Biochemist: The target is a CHRD domain-containing protein from Pontibacter, with this sequence: MNVKKSLRTHNLLLAVLMLLGTVFMTSCEKDDIDLGDLLKDDNSWKGVQLKGANEVPAVDSDGYGLLNAHYNSKTKMLKYDFVWTLGNPSDTTVAMHFHGPATPTMSAGVKRPVTGFAANSSGGSHSGAVGPLSDDEEKQLLNGLWYFNIHSKTHPSGELRGNLLKK

The starting design is a nanobody: EVQLVESGGGLVQAGGSLRLSCAASGSISNFLSIGWYRQAPGKQRVVVASITSGGLPNYSNSVKGRFTISRDNAKNTVYLQMNSLKPEDTAVYYCWLKDTGFVLYWGQGTQVTVSS

Backbone model:
């Protein structure tokens, strides 16, 4: 279900709660229930930084990237979009993966390769989706145990990493 | 399972040289990268050098031109030749290896102290 569609159903519930407390709620203001928290989409990651410092072991790289991702729990698909640039403009991007299960200080195997990016480039943008995820994979992802990284010819074990942390 | 044992550290005067060795137990027939990181007292760990399975080396800017990483596959050993050492190179040096399954192995470290 789209987050925008669920906003209308929640507004009625919050209005009823505020009405029931009106005698004393004027001094509390409407802060007792944060409507924004009720409408949060816990299945999204926005502006995840892709950095060499996040690799394990850390990589000394001037490269960077930014990843957005959204997990649809009905289809079990993880959608993503990102931009990246490798630290050396003469380098080549050779692979991109989602990995897990791992905390930010761990390294783990491939869960999903990412395909279709511009081969033999040192940077660009790309979007797509992976899945469907199994129940165990979904639990790992939503518990913050997946990361995304970009591998280069000079750093085949990974150059730029971003962790999909639990919100 | 792979065990990594570092050796070759010690005390050396500035401008001097040391050669670190990292011996791997068992067979390491497939790896993605193997290398060195160092940690100075009160500082974060930083990567110094690495080498891919195809022999392509990488160096941090602080050691480029002074340090050389190499390997001897017959001995399952990786070397770090450190020349023109500076006091800021003082640290514990750790060998690490990441295999094709992305499992990370590291050793216990060897101390390098560079006196001015």
């Amino acid at each position: 279900m789209n987050v925008k569609k669920s906003l209308r159903t929640h507004n009625l519930l919050l209005a009823v709660l505020m009405l029931l407390g009106t005698v004393f709620m004027t001094s509390c203001e409407k802060d007792d229930i944060d409507l924004g928290d009720l409408l949060k989409d816990d299945n999204s990651w926005k502006g995840v930084q892709l950095k060499g410092a996040n690799e394990v072991p850390a990589v000394d790289s001037d490269g960077y990237g930014l990843l957005n991702a959204h997990y649809n729990s009905k289809t079990k698909m993880l959608k993503y979009d990102f931009v990246w640039t490798l630290g050396n403009p003469s380098d080549t991007t050779v692979a991109m993966h989602f990995h897990g299960p791992a905390t930010p200080t761990m390294s783990a195997g491939v869960k999903r390769p990412v395909t279709g990016f511009a081969a033999n480039s040192s940077g660009g943008s790309h979007s797509g989706a992976v899945g469907p995820l199994s129940d165990d994979e979904e639990k790992q992802l939503l518990n913050g145990l997946w990361y995304f990284n970009i591998h280069s010819k000079t750093h085949p074990s990974g150059e730029l990493r971003g962790n999909l942390l639990k919100k | 399972e792979v065990q990594l044992v570092e050796s070759g550290g010690g005390l050396v005067q500035a401008g001097g040289s040391l050669r670190l060795s990292c011996a791997a137990s068992g067979s390491i027939s497939n790896f993605l990268s193997i290398g060195w990181y160092r940690q100075a007292p009160g500082k974060q760990r930083v990567v110094v050098a690495s080498i891919t399975s195809g022999g392509l080396p990488n160096y941090s800017n602080s050691v480029k031109g002074r340090f050389t990483i190499s390997r001897d596959n017959a001995k399952n050993t990786v070397y770090l030749q450190m020349n023109s050492l500076k006091p800021e190179d003082t640290a514990v040096y750790y060998c690490w290896l990441k295999d094709t399954g992305f499992v990370l192995y590291w050793g216990q470290g060897t101390q390098v102290t560079v006196s001015s």

How does it sit on the target?

Structural biologist: The structures are computed, so every binding effect is a prediction, not a measurement. Numbering runs sequentially along each chain, with no antibody scheme.

Binder Leu32 in CDR1 and Thr52, Leu56 and Asn58 in CDR2 meet the target's Thr154 to Ser157 loop. Framework Val47 and CDR3 Trp96 and Leu104 cover another loop, around target Pro57. Also in CDR3, Lys98 bridges these loops, while Phe102 reaches the target's strand residues His99 and His151.

Biochemist: Compare the Ser33Thr mutant with the starting design: which is predicted to bind more tightly?

Structural biologist: The mutant, which becomes the best design so far. Serine and threonine at this CDR1 position both just graze target Pro156 and Ser157. Threonine keeps the hydroxyl and adds a methyl, but the contacts don't explain the gain.

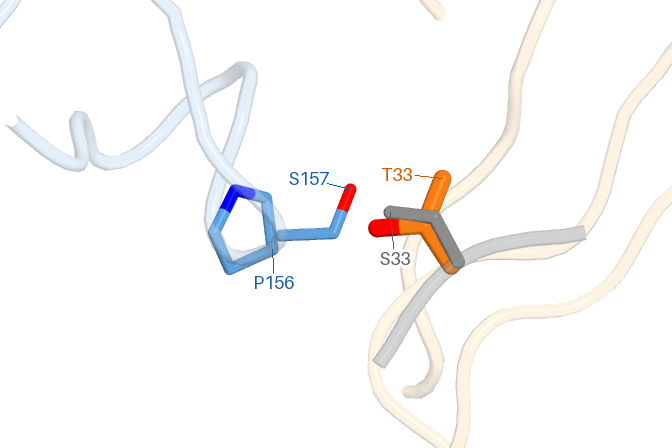
Ser33Thr, with the old side chain gray, the new one orange, and target Pro156 and Ser157 blue. These views use one predicted model apiece and draw its polar contacts as dashes; the text counts only contacts that most of the models share.

Biochemist: True or false: adding Leu56Phe/Leu104Phe would improve on the best design so far.

Structural biologist: False, it is predicted to bind less well. Like the leucines, Phe56 rests against target Thr154 and Phe104 against target Val56 and Pro57. The rings add bulk without finding new partners, though either could be responsible.

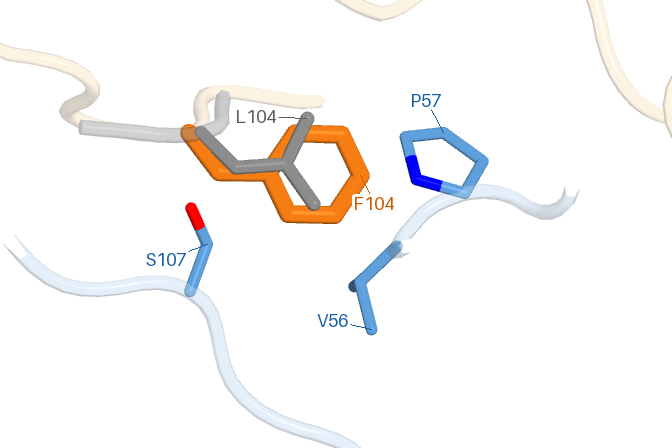
Leu104Phe beside target Val56, Pro57 and Ser107.

Biochemist: Suppose Leu104Ala were present. Would this become a poorer binder?

Structural biologist: Yes, a poorer one in the prediction. Leucine covers target Val56 and Pro57, whereas alanine only brushes Ser107. Binder Trp106 now meets target Pro57, apparently without making up for the lost packing.

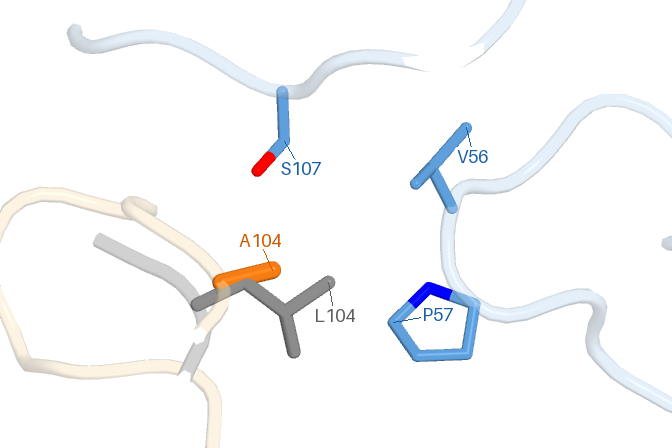
Leu104Ala with target Val56, Pro57 and Ser107.

Biochemist: Which should bind more tightly, Phe102Tyr/Leu104Asn or the best design so far?

Structural biologist: The mutant is predicted to, and both mutations carry forward. Tyr102 keeps the ring against target His99, Val110 and His151, though contacts with Gly109 and Ser157 and a backbone hydrogen bond to Ser107 go. Asn104 trades hydrophobic packing for a hydrogen bond to the target's Val56 backbone.

In the framework, Tyr37 gains a hydrogen bond to the backbone of target Ala58, Val47 meets target Asp60, and Trp106 meets target Pro57. Binder Lys98 loses a salt bridge to target Glu55. An amide may suit this loop's accessible backbone, but neither mutation can take the credit alone.

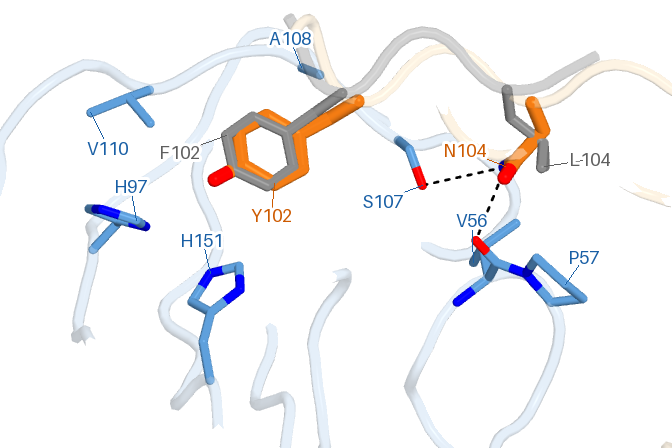
Phe102Tyr/Leu104Asn among target Val56, Pro57, Ser107, Val110 and His151.

Biochemist: True or false: Lys98His/Tyr102His would outperform that design.

Structural biologist: False, predicted binding is far weaker. Lys98 hydrogen-bonds to target Ser107 and the Val56 backbone, and histidine may lack that reach. At 102 it offers a smaller, more polar ring. The mutant cannot be placed reliably, so these are inferences from the old contacts.

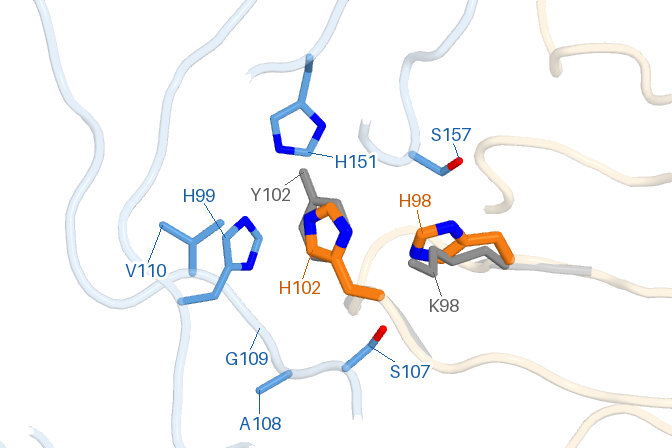
Lys98His/Tyr102His overlaid on the earlier pose, near target His99, Ser107, His151 and Ser157.

Biochemist: Would Gly101Asp make it a poorer binder?

Structural biologist: No, it is expected to bind about as well, and glycine stays. Gly101 in CDR3 skims target Gly109, and aspartate skims Ala108 and Gly109. The charge seems tolerated at this edge but finds no real partner.

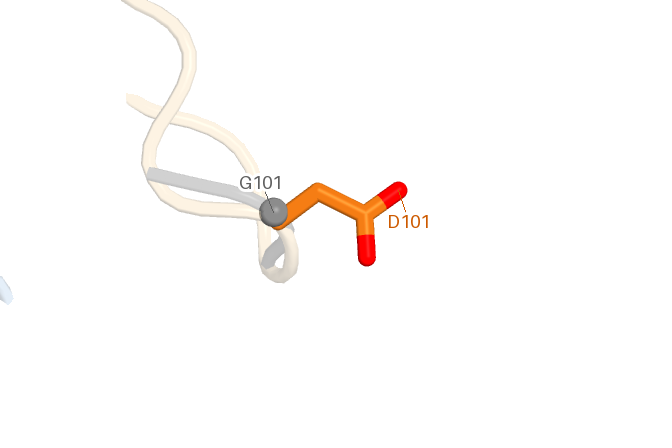
Gly101Asp, with no target residue near enough to be drawn.

Biochemist: Compare Thr33Ser/Asn104Ala with the best design so far: which has the tighter predicted binding?

Structural biologist: The best design so far, by a wide margin. In it, Thr33 hydrogen-bonds to target Ser157 and Asn104 to the backbone of target Val56, and the mutant loses both bonds. Binder Tyr37 and Asn58 lose theirs too. Framework Gln44 and Val47 make new ones to the target backbone at Ala53 and Ala58, which apparently don't compensate.

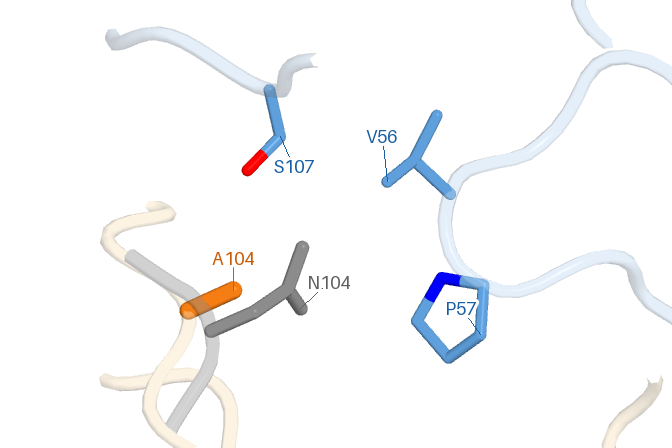
Asn104Ala beside target Val56, Pro57 and Ser107.

Biochemist: True or false: Leu56Pro would bind better than the best design so far.

Structural biologist: False, it is computed to bind much worse, with no dependable binding geometry. Leu56 lies against target Lys153 and Thr154. Proline shortens that reach and constrains the backbone, so it may both remove packing and distort CDR2.

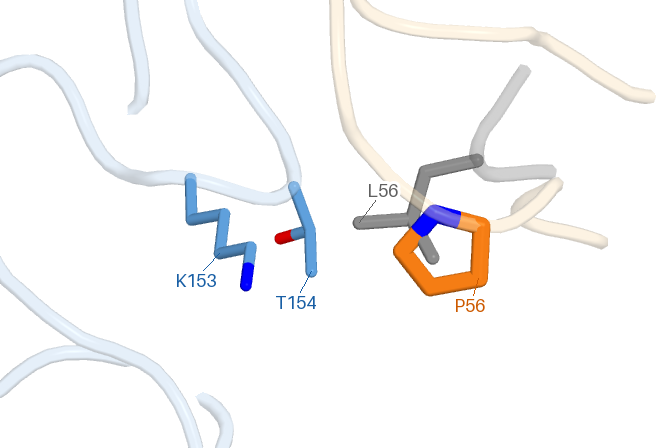
Leu56Pro overlaid on the earlier pose, beside target Lys153 and Thr154.

Biochemist: Suppose it carried Thr33Ala/Val103Lys. Would binding suffer?

Structural biologist: Yes, severely in the prediction, and the placement becomes uncertain. Alanine lacks the hydroxyl that Thr33 offers target Ser157. Val103 in CDR3 has no consistent target contact, so any harm from lysine may be indirect. The two effects can't be separated.

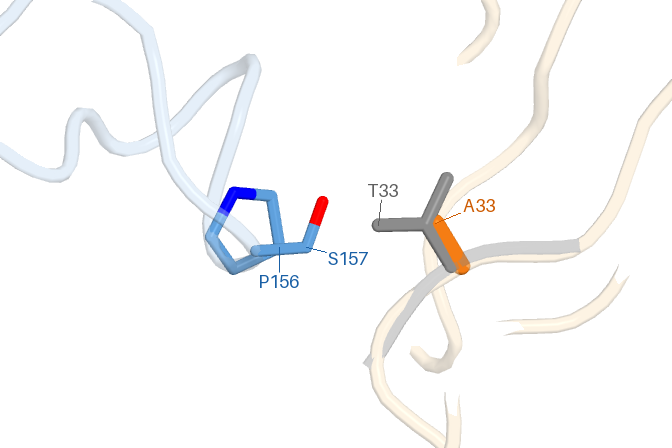
Thr33Ala with target Pro156 and Ser157.

Biochemist: Between Lys98Ser/Asn104Phe and the best design so far, which is expected to hold on more tightly?

Structural biologist: The best design so far, by a long way. Ser98 hydrogen-bonds to target Ser157 and Phe104 leans on target Pro57 and Ser107, but both positions lose their bonds to the target's Val56 backbone. Framework Gln44 and Arg45 pick up contacts while binder Leu32, Tyr37 and Val47 lose some. Leaving that backbone unpartnered plausibly contributes.

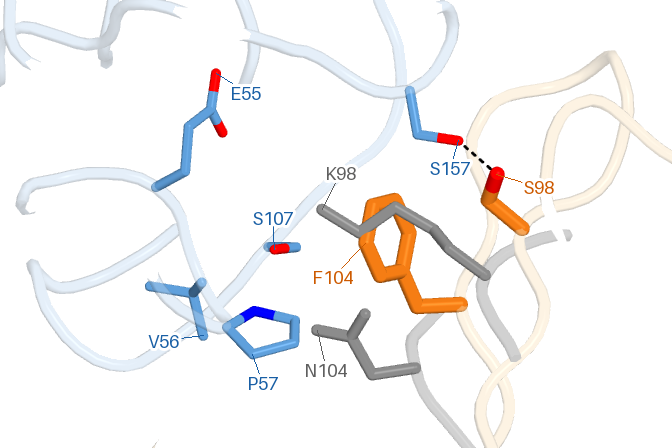
Lys98Ser/Asn104Phe among target Val56, Pro57, Ser107 and Ser157.

Biochemist: True or false: Leu32Arg/Tyr102Ser would come out ahead.

Structural biologist: False, its predicted binding falls far behind, and no convincing complex emerges. Leu32 sits against target Pro156 and Ser157, where arginine would introduce a long, charged side chain. Serine is probably too small to cover target His99, Val110 and His151 as Tyr102 does.

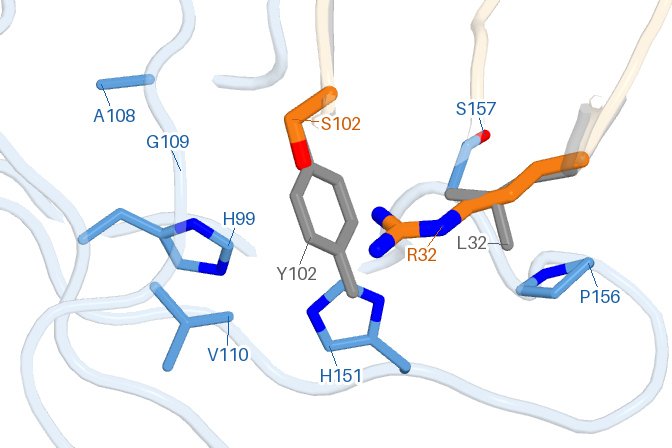
Leu32Arg/Tyr102Ser overlaid on the earlier pose, with target His99, Val110, His151 and Pro156.

Biochemist: With Leu32Phe/Asn104Ile, would it be a poorer binder?

Structural biologist: Yes, much poorer as modelled. Phe32 keeps leucine's partners, and Ile104 touches target Val56 and Ser107, but its side chain cannot hydrogen-bond. The nanobody shifts, costing Thr33 its bond to target Ser157 and Tyr37 its hold on target Pro57 and Ala58.

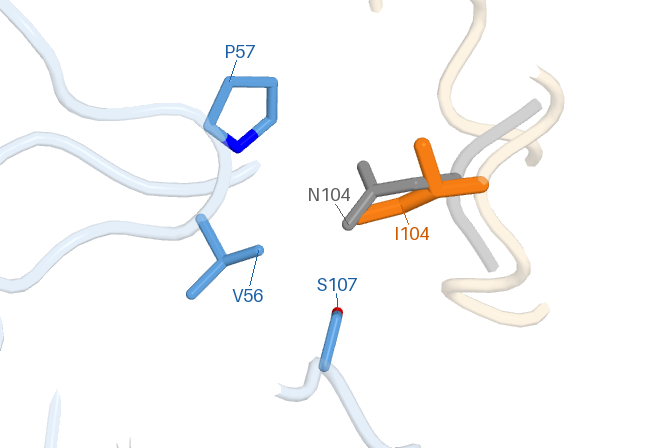
Asn104Ile beside target Val56, Pro57 and Ser107.

Biochemist: Set Gly101Leu/Tyr102Arg against the best design so far: which binds more tightly?

Structural biologist: The best design so far is predicted to be far tighter, and the mutant has no trustworthy placement. A flexible cation may be a poor substitute for the ring lying on target Val110 and the two histidines. Leucine could also restrict a CDR3 conformation that glycine allows.

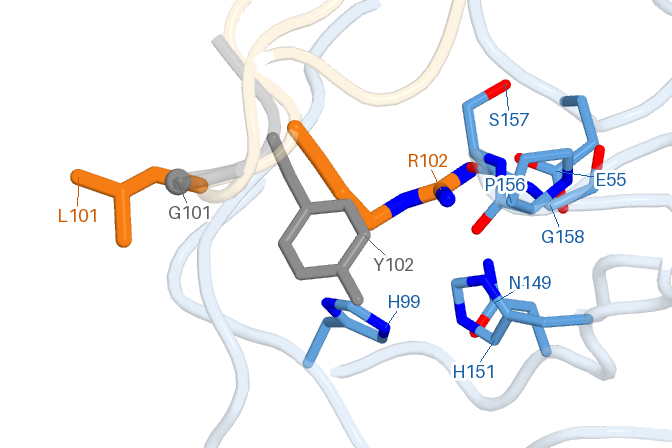
Gly101Leu/Tyr102Arg overlaid on the earlier pose, near target Glu55, His99, His151 and Ser157.

Biochemist: True or false: Asn58Ser/Lys98Gln would outperform the best design so far.

Structural biologist: True, it is predicted to bind better, and both mutations are kept. Ser58 gives up asparagine's hydrogen bond to the backbone of target Thr154 and only grazes that loop. Gln98 exchanges lysine's bonds to target Val56 and Ser107 for one to Ser157, which binder Trp96 now also touches. A neutral amide may be easier to bury than lysine's charge, but the contacts don't settle which mutation helps.

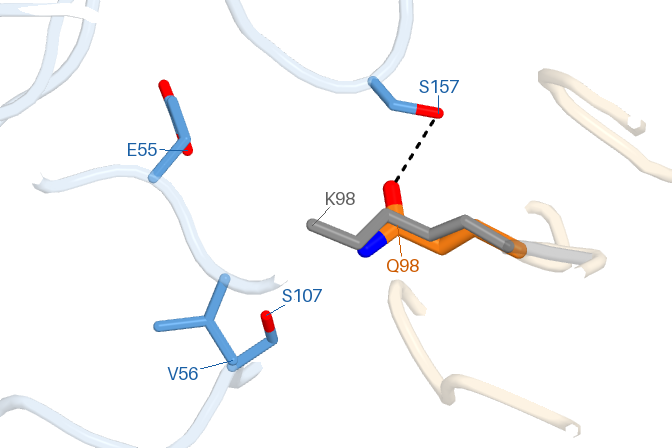
Lys98Gln among target Glu55, Val56, Ser107 and Ser157.

Biochemist: Suppose Gly101Tyr/Tyr102His were added to that. Would binding weaken?

Structural biologist: Yes, predicted binding drops sharply, leaving no clear docking arrangement. Position 101 gains a bulky ring where glycine hardly meets target Gly109, and histidine may cover target His99, Val110 and His151 less well than tyrosine. Both His102 mutants fare badly, but each has a second mutation.

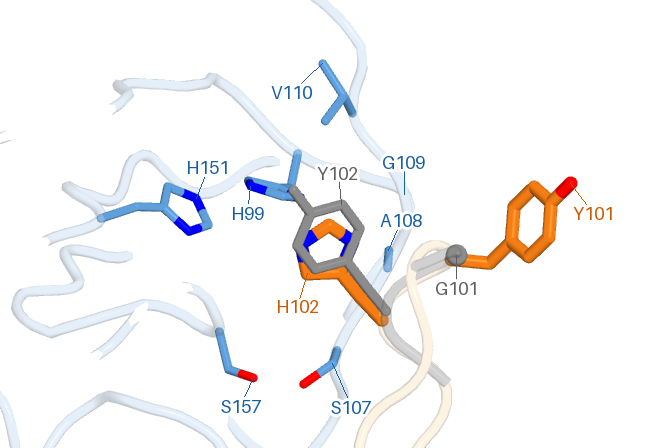
Gly101Tyr/Tyr102His overlaid on the earlier pose, with target His99, Gly109, Val110 and His151.

Biochemist: Compare Thr33Ser/Asn104Val with the best design so far: which is predicted to be tighter?

Structural biologist: The best design so far, by a large margin. Its Asn104 now hydrogen-bonds to target Ser107 as well as the Val56 backbone, and valine's side chain can do neither. Ser33 also reverses an earlier gain. Both may contribute, though the mutant's own contacts are too uncertain to read.

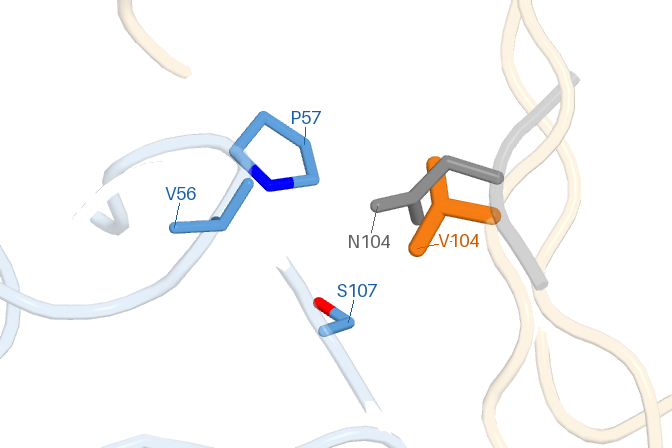
Asn104Val with target Val56, Pro57 and Ser107.

Biochemist: True or false: Thr52Val would improve binding.

Structural biologist: False, it is predicted to bind far worse and finds no reliable orientation. Thr52 nestles against target Thr154 and Pro156. Valine has nearly the same shape, with a methyl replacing the hydroxyl, so packing doesn't explain the loss. Perhaps the hydroxyl helps organize CDR2.

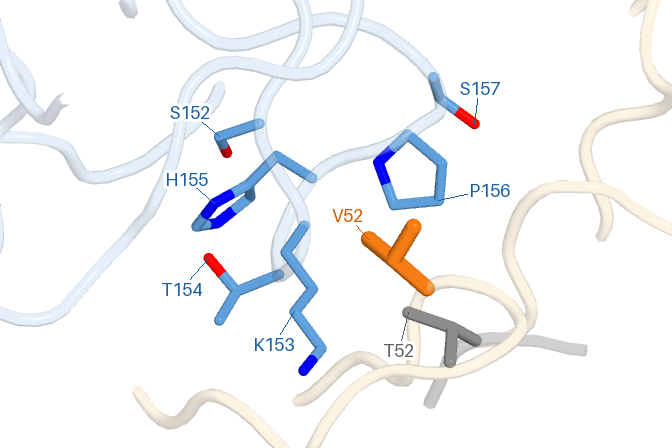
Thr52Val overlaid on the earlier pose, beside target Thr154, His155 and Pro156.

Biochemist: Which design is best overall?

Structural biologist: The one carrying Ser33Thr/Asn58Ser/Lys98Gln/Phe102Tyr/Leu104Asn. It has a confidently modelled interface and is predicted to bind far better than the starting design.

Its sequence is: EVQLVESGGGLVQAGGSLRLSCAASGSISNFLTIGWYRQAPGKQRVVVASITSGGLPSYSNSVKGRFTISRDNAKNTVYLQMNSLKPEDTAVYYCWLQDTGYVNYWGQGTQVTVSS

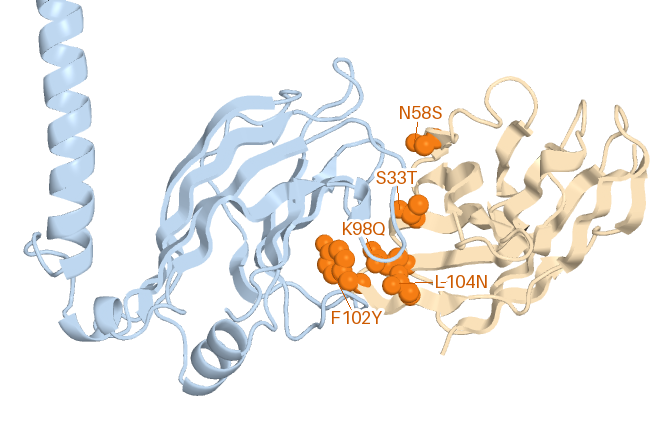
The final complex, with the target pale blue, the binder pale orange, and side chains that differ from the start as orange spheres.

Biochemist: So what does this target want from a binder?

Structural biologist: The predictions favor neutral hydrogen-bonding side chains surrounded by close packing. On the binder, that means Thr33 and Gln98 facing target Ser157, and Asn104 facing target Ser107 and the Val56 backbone. They also favor a large aromatic ring at 102, here tyrosine, over target His99, Val110 and His151. Around these, binder Leu32, Thr52 and Leu56 cover the target's Lys153 to Pro156 stretch, binder Tyr37, Trp96 and Trp106 gather around target Pro57, and binder Val47 meets target Asp60.

They disfavor proline at binder position 56, valine at 52, nonpolar replacements for Asn104, and histidine, serine or arginine at 102. The preferences for Thr33 and against Pro56 and Val52 rest on single mutations. Those for Gln98, Tyr102 and Asn104 come from paired mutations and are less certain.